Engineer: The site on the sulfur oxidation protein SoxZ is largely beta strand, with nonpolar side chains set among charged ones. How does a minibinder cover the greasy parts while satisfying the charges and backbone polar groups?

The target is MAKMKIKAKEKGGVVKVKAMFTSLMADKEESIKKGIKPEYIKYIVAKVNDAVVFEVSTSGFMSENPLVKFKFNGKSGDEITFTTIDNNEKTETGSEKIK

The starting binder is SDDQLPPLFFRQPPVDDGEDDPVLQLNIKNVKSEKHAERIVKAMGKKNKKILKSLKILSLKDNKKKKAYDVIALAVLQNGAKVELQITFEKAKN

The predicted pose of the binder on its target:
């Protein structure tokens, strides 16, 4: 299963993005019940041509497999790159060409 | 107000597209009531004052089919940019 599922489509100079990240988003209470360490994405950033087009700070209150949708001014053919950081400082990176 | 409500911040460049579509959509779990969803939005605004000038609920709907509260909110950033948030507050199980 892919760690990130990214869709990005441009229309009239505006890119609409939908991205889903595979993560349990296990908060403190859920982690105690399951006997595991809390594991959740705490930061998500997206870049195009080395410029930040989206960033958000998150925590375990987000739903499992978090989904974000946003828009930015951009062009099809460019590449959008997502980076996530979890609460254990683990990073994941994924990219998609804007269609 | 629950001090354990997590902070949430975001940043986006201004978008001038003339459209009403939401700019940012988020899903939040374990929401117990309509009032709980309202408290979460208020807490987001209070905990993100460095980024947000204001955060105002524009609409809140109980979507029984999705078992969620659908919220549209307007965020005004300190730099003057406006961001429309679409937040799906998934209802708690049990």
């Amino acid at each position: 299963m892919a760690k990130m599922k990214i869709k990005a489509k441009e229309k009239g100079g505006v890119v609409k993005v939908k991205a889903m990240f595979t993560s349990l988003m296990a908060d403190k209470e859920e982690s105690i019940k399951k006997g595991i360490k809390p594991e959740y994405i705490k930061y998500i950033v997206a870049k195009v041509n080395d410029a930040v087009v989206f960033e958000v700070s998150t925590s375990g209150f987000m739903s499992e497999n978090p989904l974000v949708k946003f828009k930015f001014n951009g062009k099809s053919g460019d590449e959008i790159t997502f980076t996530t950081i979890d609460n254990n400082e683990k990073t994941e990176t994924g990219s998609e060409k804007i269609k | 107000s629950d001090d354990q409500l997590p902070p949430l911040f975001f940043r986006q460049p201004p978008v001038d597209d003339g459209e009403d579509d939401p700019v940012l959509q988020l899903n939040i779990k374990n929401v117990k009531s309509e009032k709980h969803a309202e408290r979460i939005v208020k807490a987001m605004g209070k905990k993100n004052k460095k980024i947000l000038k204001s955060l105002k609920i524009l609409s809140l709907k109980d979507n029984k089919k999705k078992k969620a509260y659908d919220v549209i909110a307007l965020a005004v950033l300190q730099n003057g940019a406006k961001v429309e948030l679409q937040i799906t507050f998934e209802k708690a199980k049990n």

Analyst: Initially, the binder's first strand forms backbone hydrogen bonds with target E55 and S57, and its second strand rests against target F61. All structures and binding changes here are computational predictions, not observations.

Engineer: With that design as the current lead, what does P7K do?

Analyst: Predicted affinity is about the same. Proline and lysine both only graze target S57 from this loop. Binder F9 and R11 lose their backbone bonds to the target, so the contacts don't explain the tie.

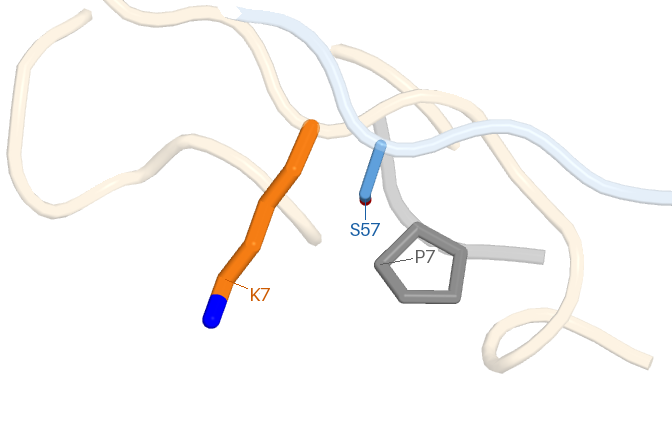
P7K near target S57, with the old side chain gray, the new one orange and the target blue. Each close-up shows one of several predicted models, with close polar atoms joined by dashes; the text counts only contacts that most of the models share.

Engineer: And L8V, next door?

Analyst: It is predicted to be harmless. Leucine sits against target T58, while the shorter valine skims target E55 and V56. The first strand loses contacts, perhaps offset by binder K29 meeting target E30.

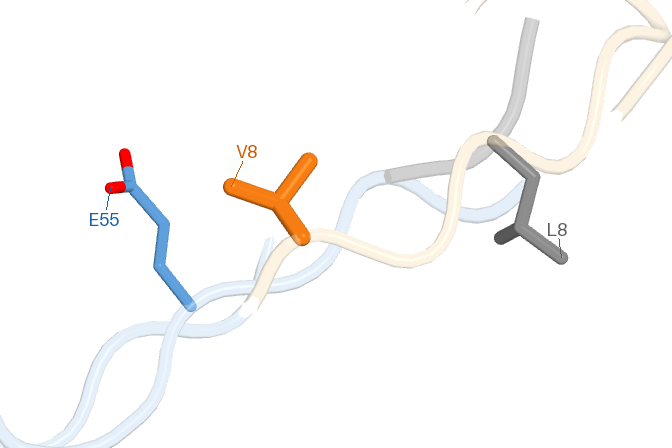
L8V beside target E55.

Engineer: What about Q25I, in the second strand?

Analyst: That is a predicted loss. Glutamine only brushes target L67, and the isoleucine variant cannot be placed reliably, leaving the cause unclear.

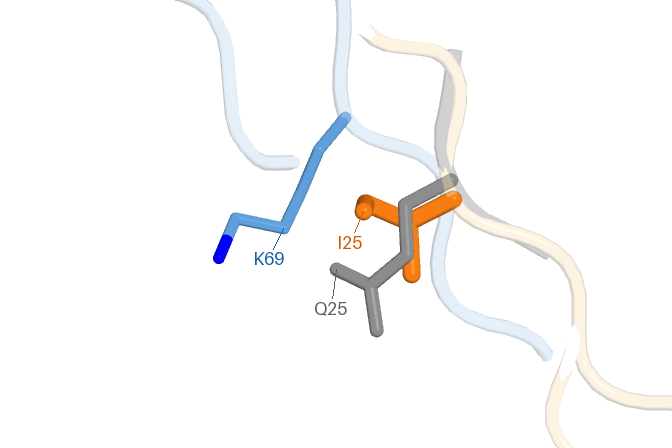
Q25I with target K69.

Engineer: How does F9I fare in the first strand?

Analyst: It is level by the score. Isoleucine lacks phenylalanine's backbone bond to target S57 but lies against both that serine and target E55. The aromatic ring seems dispensable.

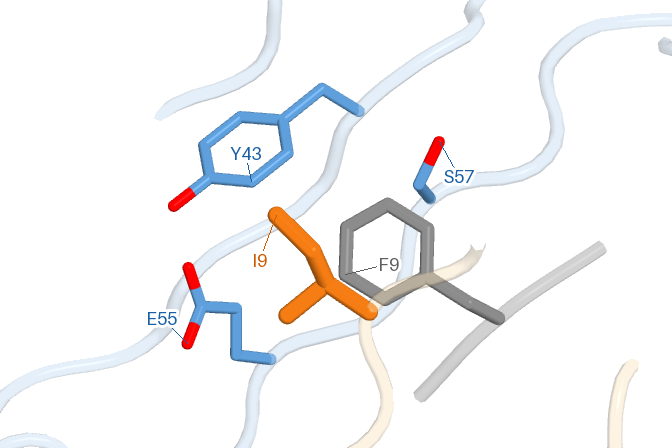
F9I among target Y43, E55 and S57.

Engineer: And R11K, on the same strand?

Analyst: Predicted affinity is lower. Arginine holds target E55 through both a backbone bond and a salt bridge. Lysine keeps the charge but gives no dependable pose, suggesting that arginine's reach or its forked hydrogen-bonding group matters.

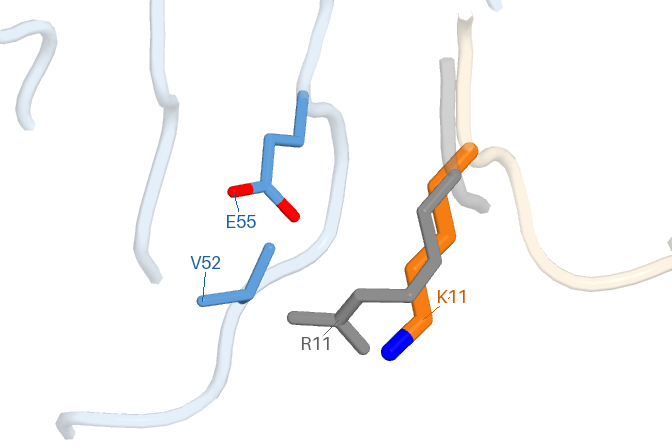
R11K with target V52 and E55.

Engineer: What happens with P13A/N30G?

Analyst: These loop mutations leave predicted affinity essentially unchanged. The pose shifts, with alanine meeting target F72 and N73 in place of proline's partner, target V53. Binder position 30 has no lasting contact either way.

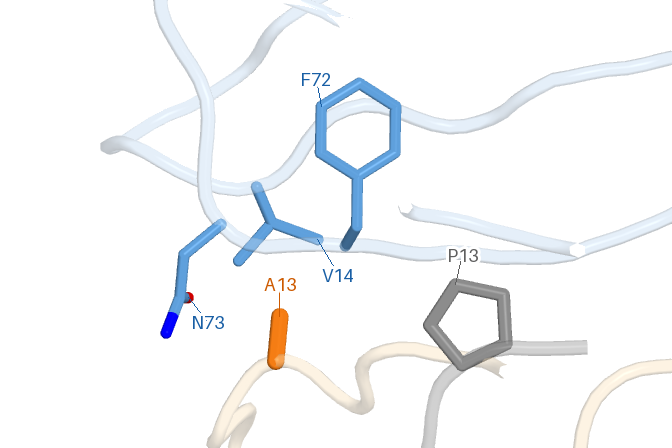
P13A near target V14, F72 and N73.

Engineer: And P22W/V23L, in the second strand?

Analyst: There is no clear predicted gain or loss. Tryptophan reaches target K69 and K71, where proline has no stable contact, and position 23 still only skims the target. Binder F9 and R11 lose their backbone bonds, which may cancel the added packing.

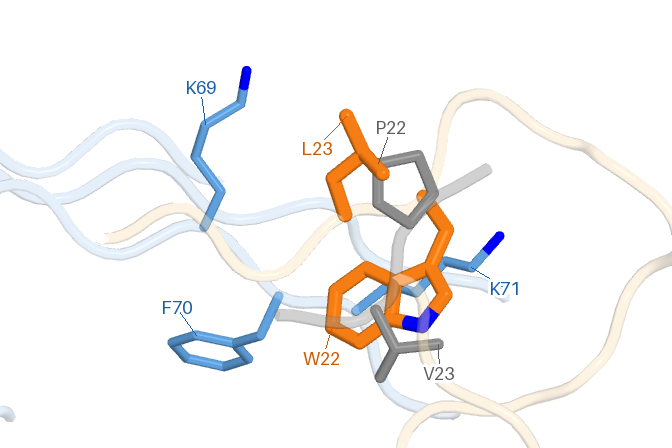
P22W/V23L beside target K69, F70 and K71.

Engineer: What does L8Y give?

Analyst: A tie by the score. Tyrosine gives up leucine's contact with target T58 and grazes target V56 and S57. With valine also tolerated, side-chain size seems unimportant here.

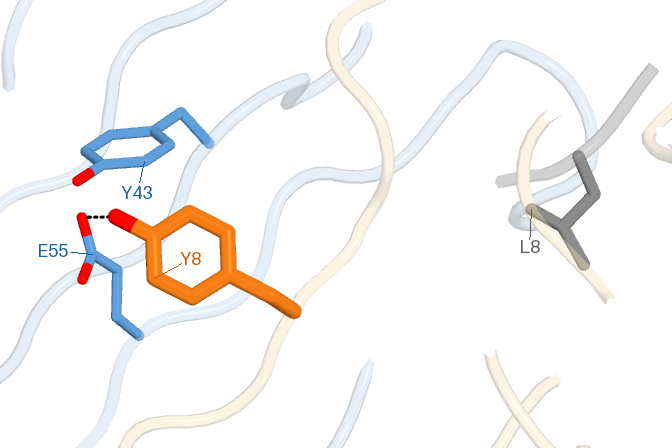
L8Y with target Y43 and E55.

Engineer: How about D17M/D21V, in the loop between the strands?

Analyst: The pair is predicted to be harmless. Binder D17's salt bridge to target K71 becomes methionine packing, plausibly a fair trade given lysine's long hydrocarbon stem. Position 21 stays unengaged.

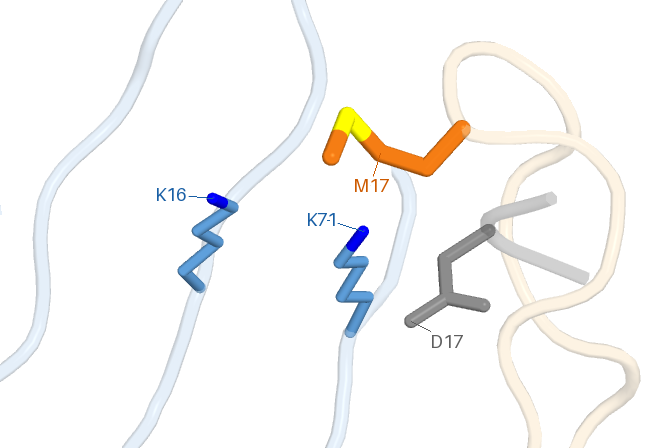
D17M near target K16 and K71.

Engineer: And F9N/P22D?

Analyst: It is inferior by the score, with no trustworthy pose. Asparagine replaces a ring lying against target S57, and aspartate adds charge to the second strand. Both are costly to bury, but this round cannot separate their effects.

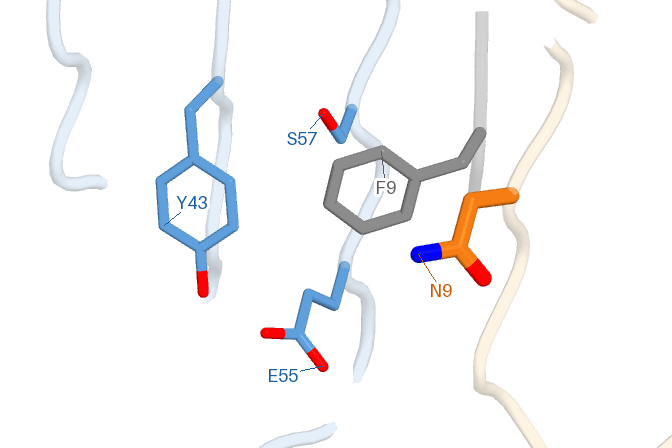
F9N with target Y43, E55 and S57.

Engineer: What of P13M?

Analyst: Predicted affinity hardly moves. Proline's packing against target V53 gives way to glancing contacts with that valine and target K71. No mutation so far is kept, so the starting design remains the current lead.

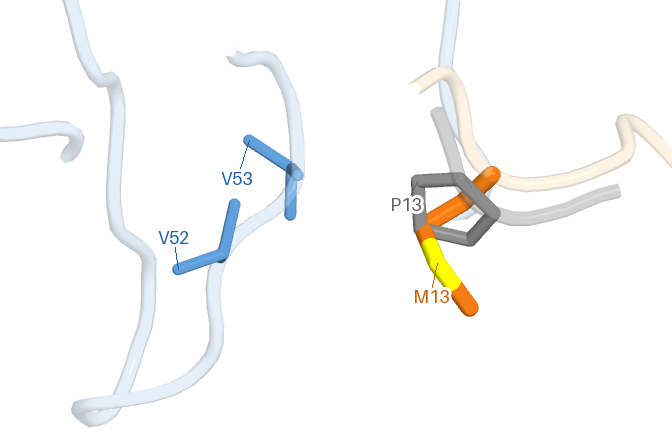
P13M beside target V52 and V53.

Engineer: What does F10I/P22A do?

Analyst: It brings a large predicted gain and becomes the current lead. In the first strand, phenylalanine's packing against target V56 becomes light isoleucine contact with target F54, E55 and V56. In the second, alanine settles against target F70, binder L24 meets target V68, and nearby binder D21 pairs its backbone with target K71.

Proline lacks an amide hydrogen and restricts the backbone, so replacing it with a small residue may let this stretch lie along the target. Bulk or charge could explain why the tryptophan and aspartate variants show no such benefit. Still, neither mutation appears alone, so the credit belongs to the pair.

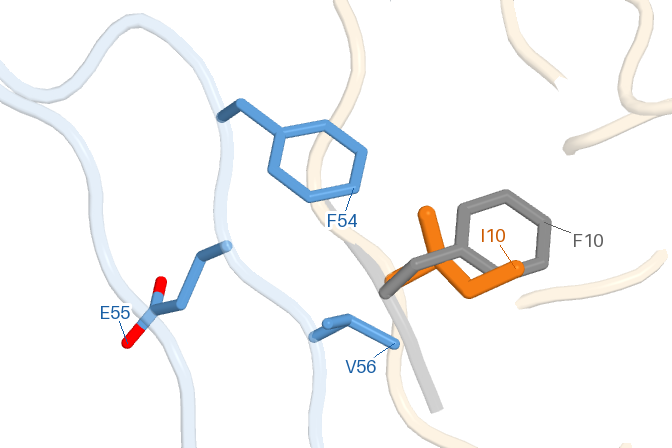
F10I with target F54, E55 and V56.

Engineer: On that background, what about D20P?

Analyst: Predicted affinity is higher, and the mutation is carried forward. Either residue bonds to target K71 through its backbone, while binder P13 gains contact with target F72. Proline may stiffen this loop in a shape suited to binding.

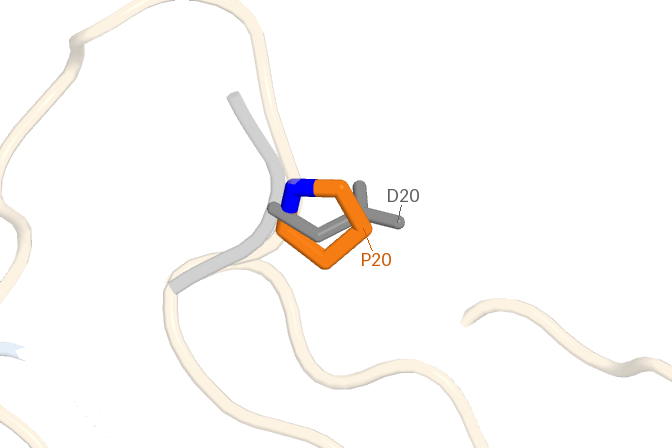
D20P in close-up.

Engineer: And L5V?

Analyst: It is predicted to be helpful and joins the current lead. Leucine brushes target F61 from the N-terminal loop, whereas valine has no persistent contact. The contacts don't account for the gain.

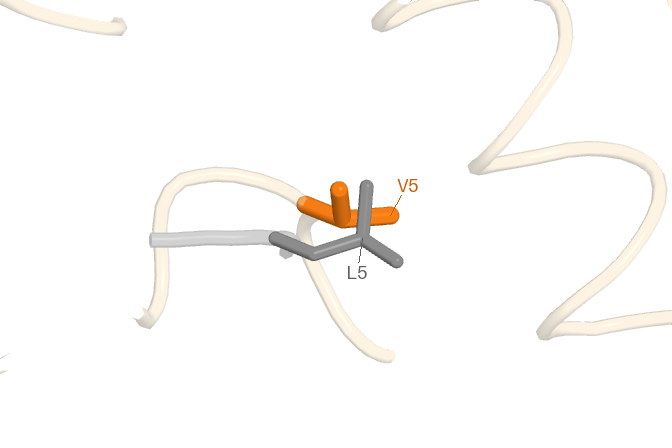
A close view of L5V.

Engineer: How does Q12F compare?

Analyst: It is predicted to be harmful and is dropped. This loop glutamine hydrogen-bonds to the backbone of target K71. Phenylalanine leans on target F54 instead, and binder P13 loses target F72. The new nonpolar contact apparently cannot repay those losses.

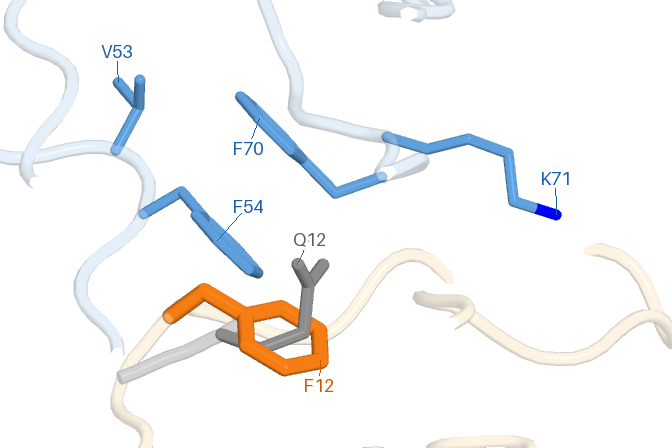
Q12F among target V53, F54, F70 and K71.

Engineer: And D3T/D21P?

Analyst: Predicted affinity is far lower. In these loops, position 3 loses a faint touch on target F61, and position 21 loses its backbone bond with target K71. Binder L24 also leaves target V68. Proline's inability to donate a backbone hydrogen bond is a likely cause, though the mutations aren't separated. The valine tolerated earlier keeps its amide hydrogen, and sits in a design without that bond.

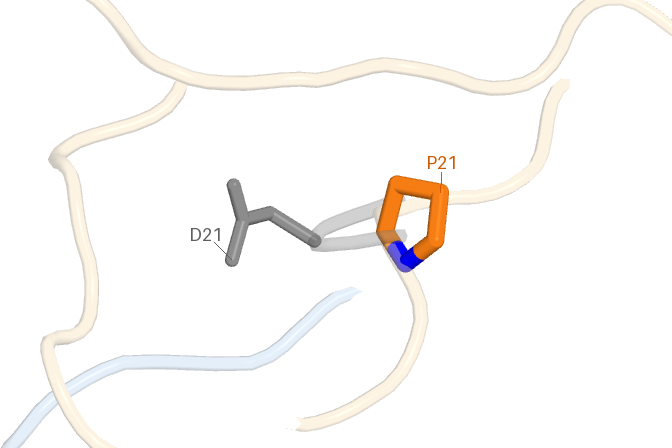
D21P in close-up.

Engineer: Which design is best overall?

Analyst: The one carrying L5V/F10I/D20P/P22A, which is far superior to the start by the score and has a confidently modelled interface.

Its sequence is SDDQVPPLFIRQPPVDDGEPDAVLQLNIKNVKSEKHAERIVKAMGKKNKKILKSLKILSLKDNKKKKAYDVIALAVLQNGAKVELQITFEKAKN

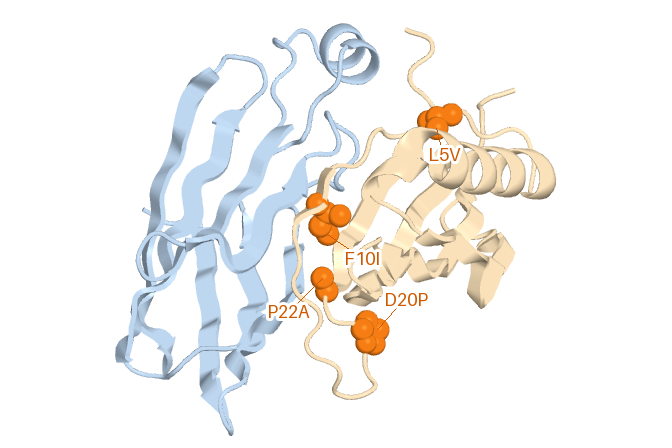
The whole final complex, with the target pale blue, the binder pale orange and side chains that differ from the start as orange spheres.

Engineer: What does this target want from a binder?

Analyst: The predictions favor backbone pairing along two stretches. Binder F9 and R11 pair with target S57 and E55, while binder D21, V23, Q25 and N27 pair with target K71, K69, S63 and F61, respectively. Nonpolar side chains fill in around them: binder I10 on target F54, a small A22 on target F70, L24 on target V56 and V68, and L26 and I28 on target F61.

They also favor arginine at binder position 11 for target E55, glutamine at 12 and 25, proline at 20 and, for unclear reasons, valine at 5. Binder K29 forms salt bridges with target D27 and E30, though no round tests it. Binder positions 7, 8, 13 and 17 tolerate the changes tried in the starting design.

The mutations to avoid are R11K, Q12F and Q25I. On the weaker evidence of paired mutations, the predictions also argue for keeping binder position 9 nonpolar, keeping charge away from 22, and leaving proline out of 21 and 22.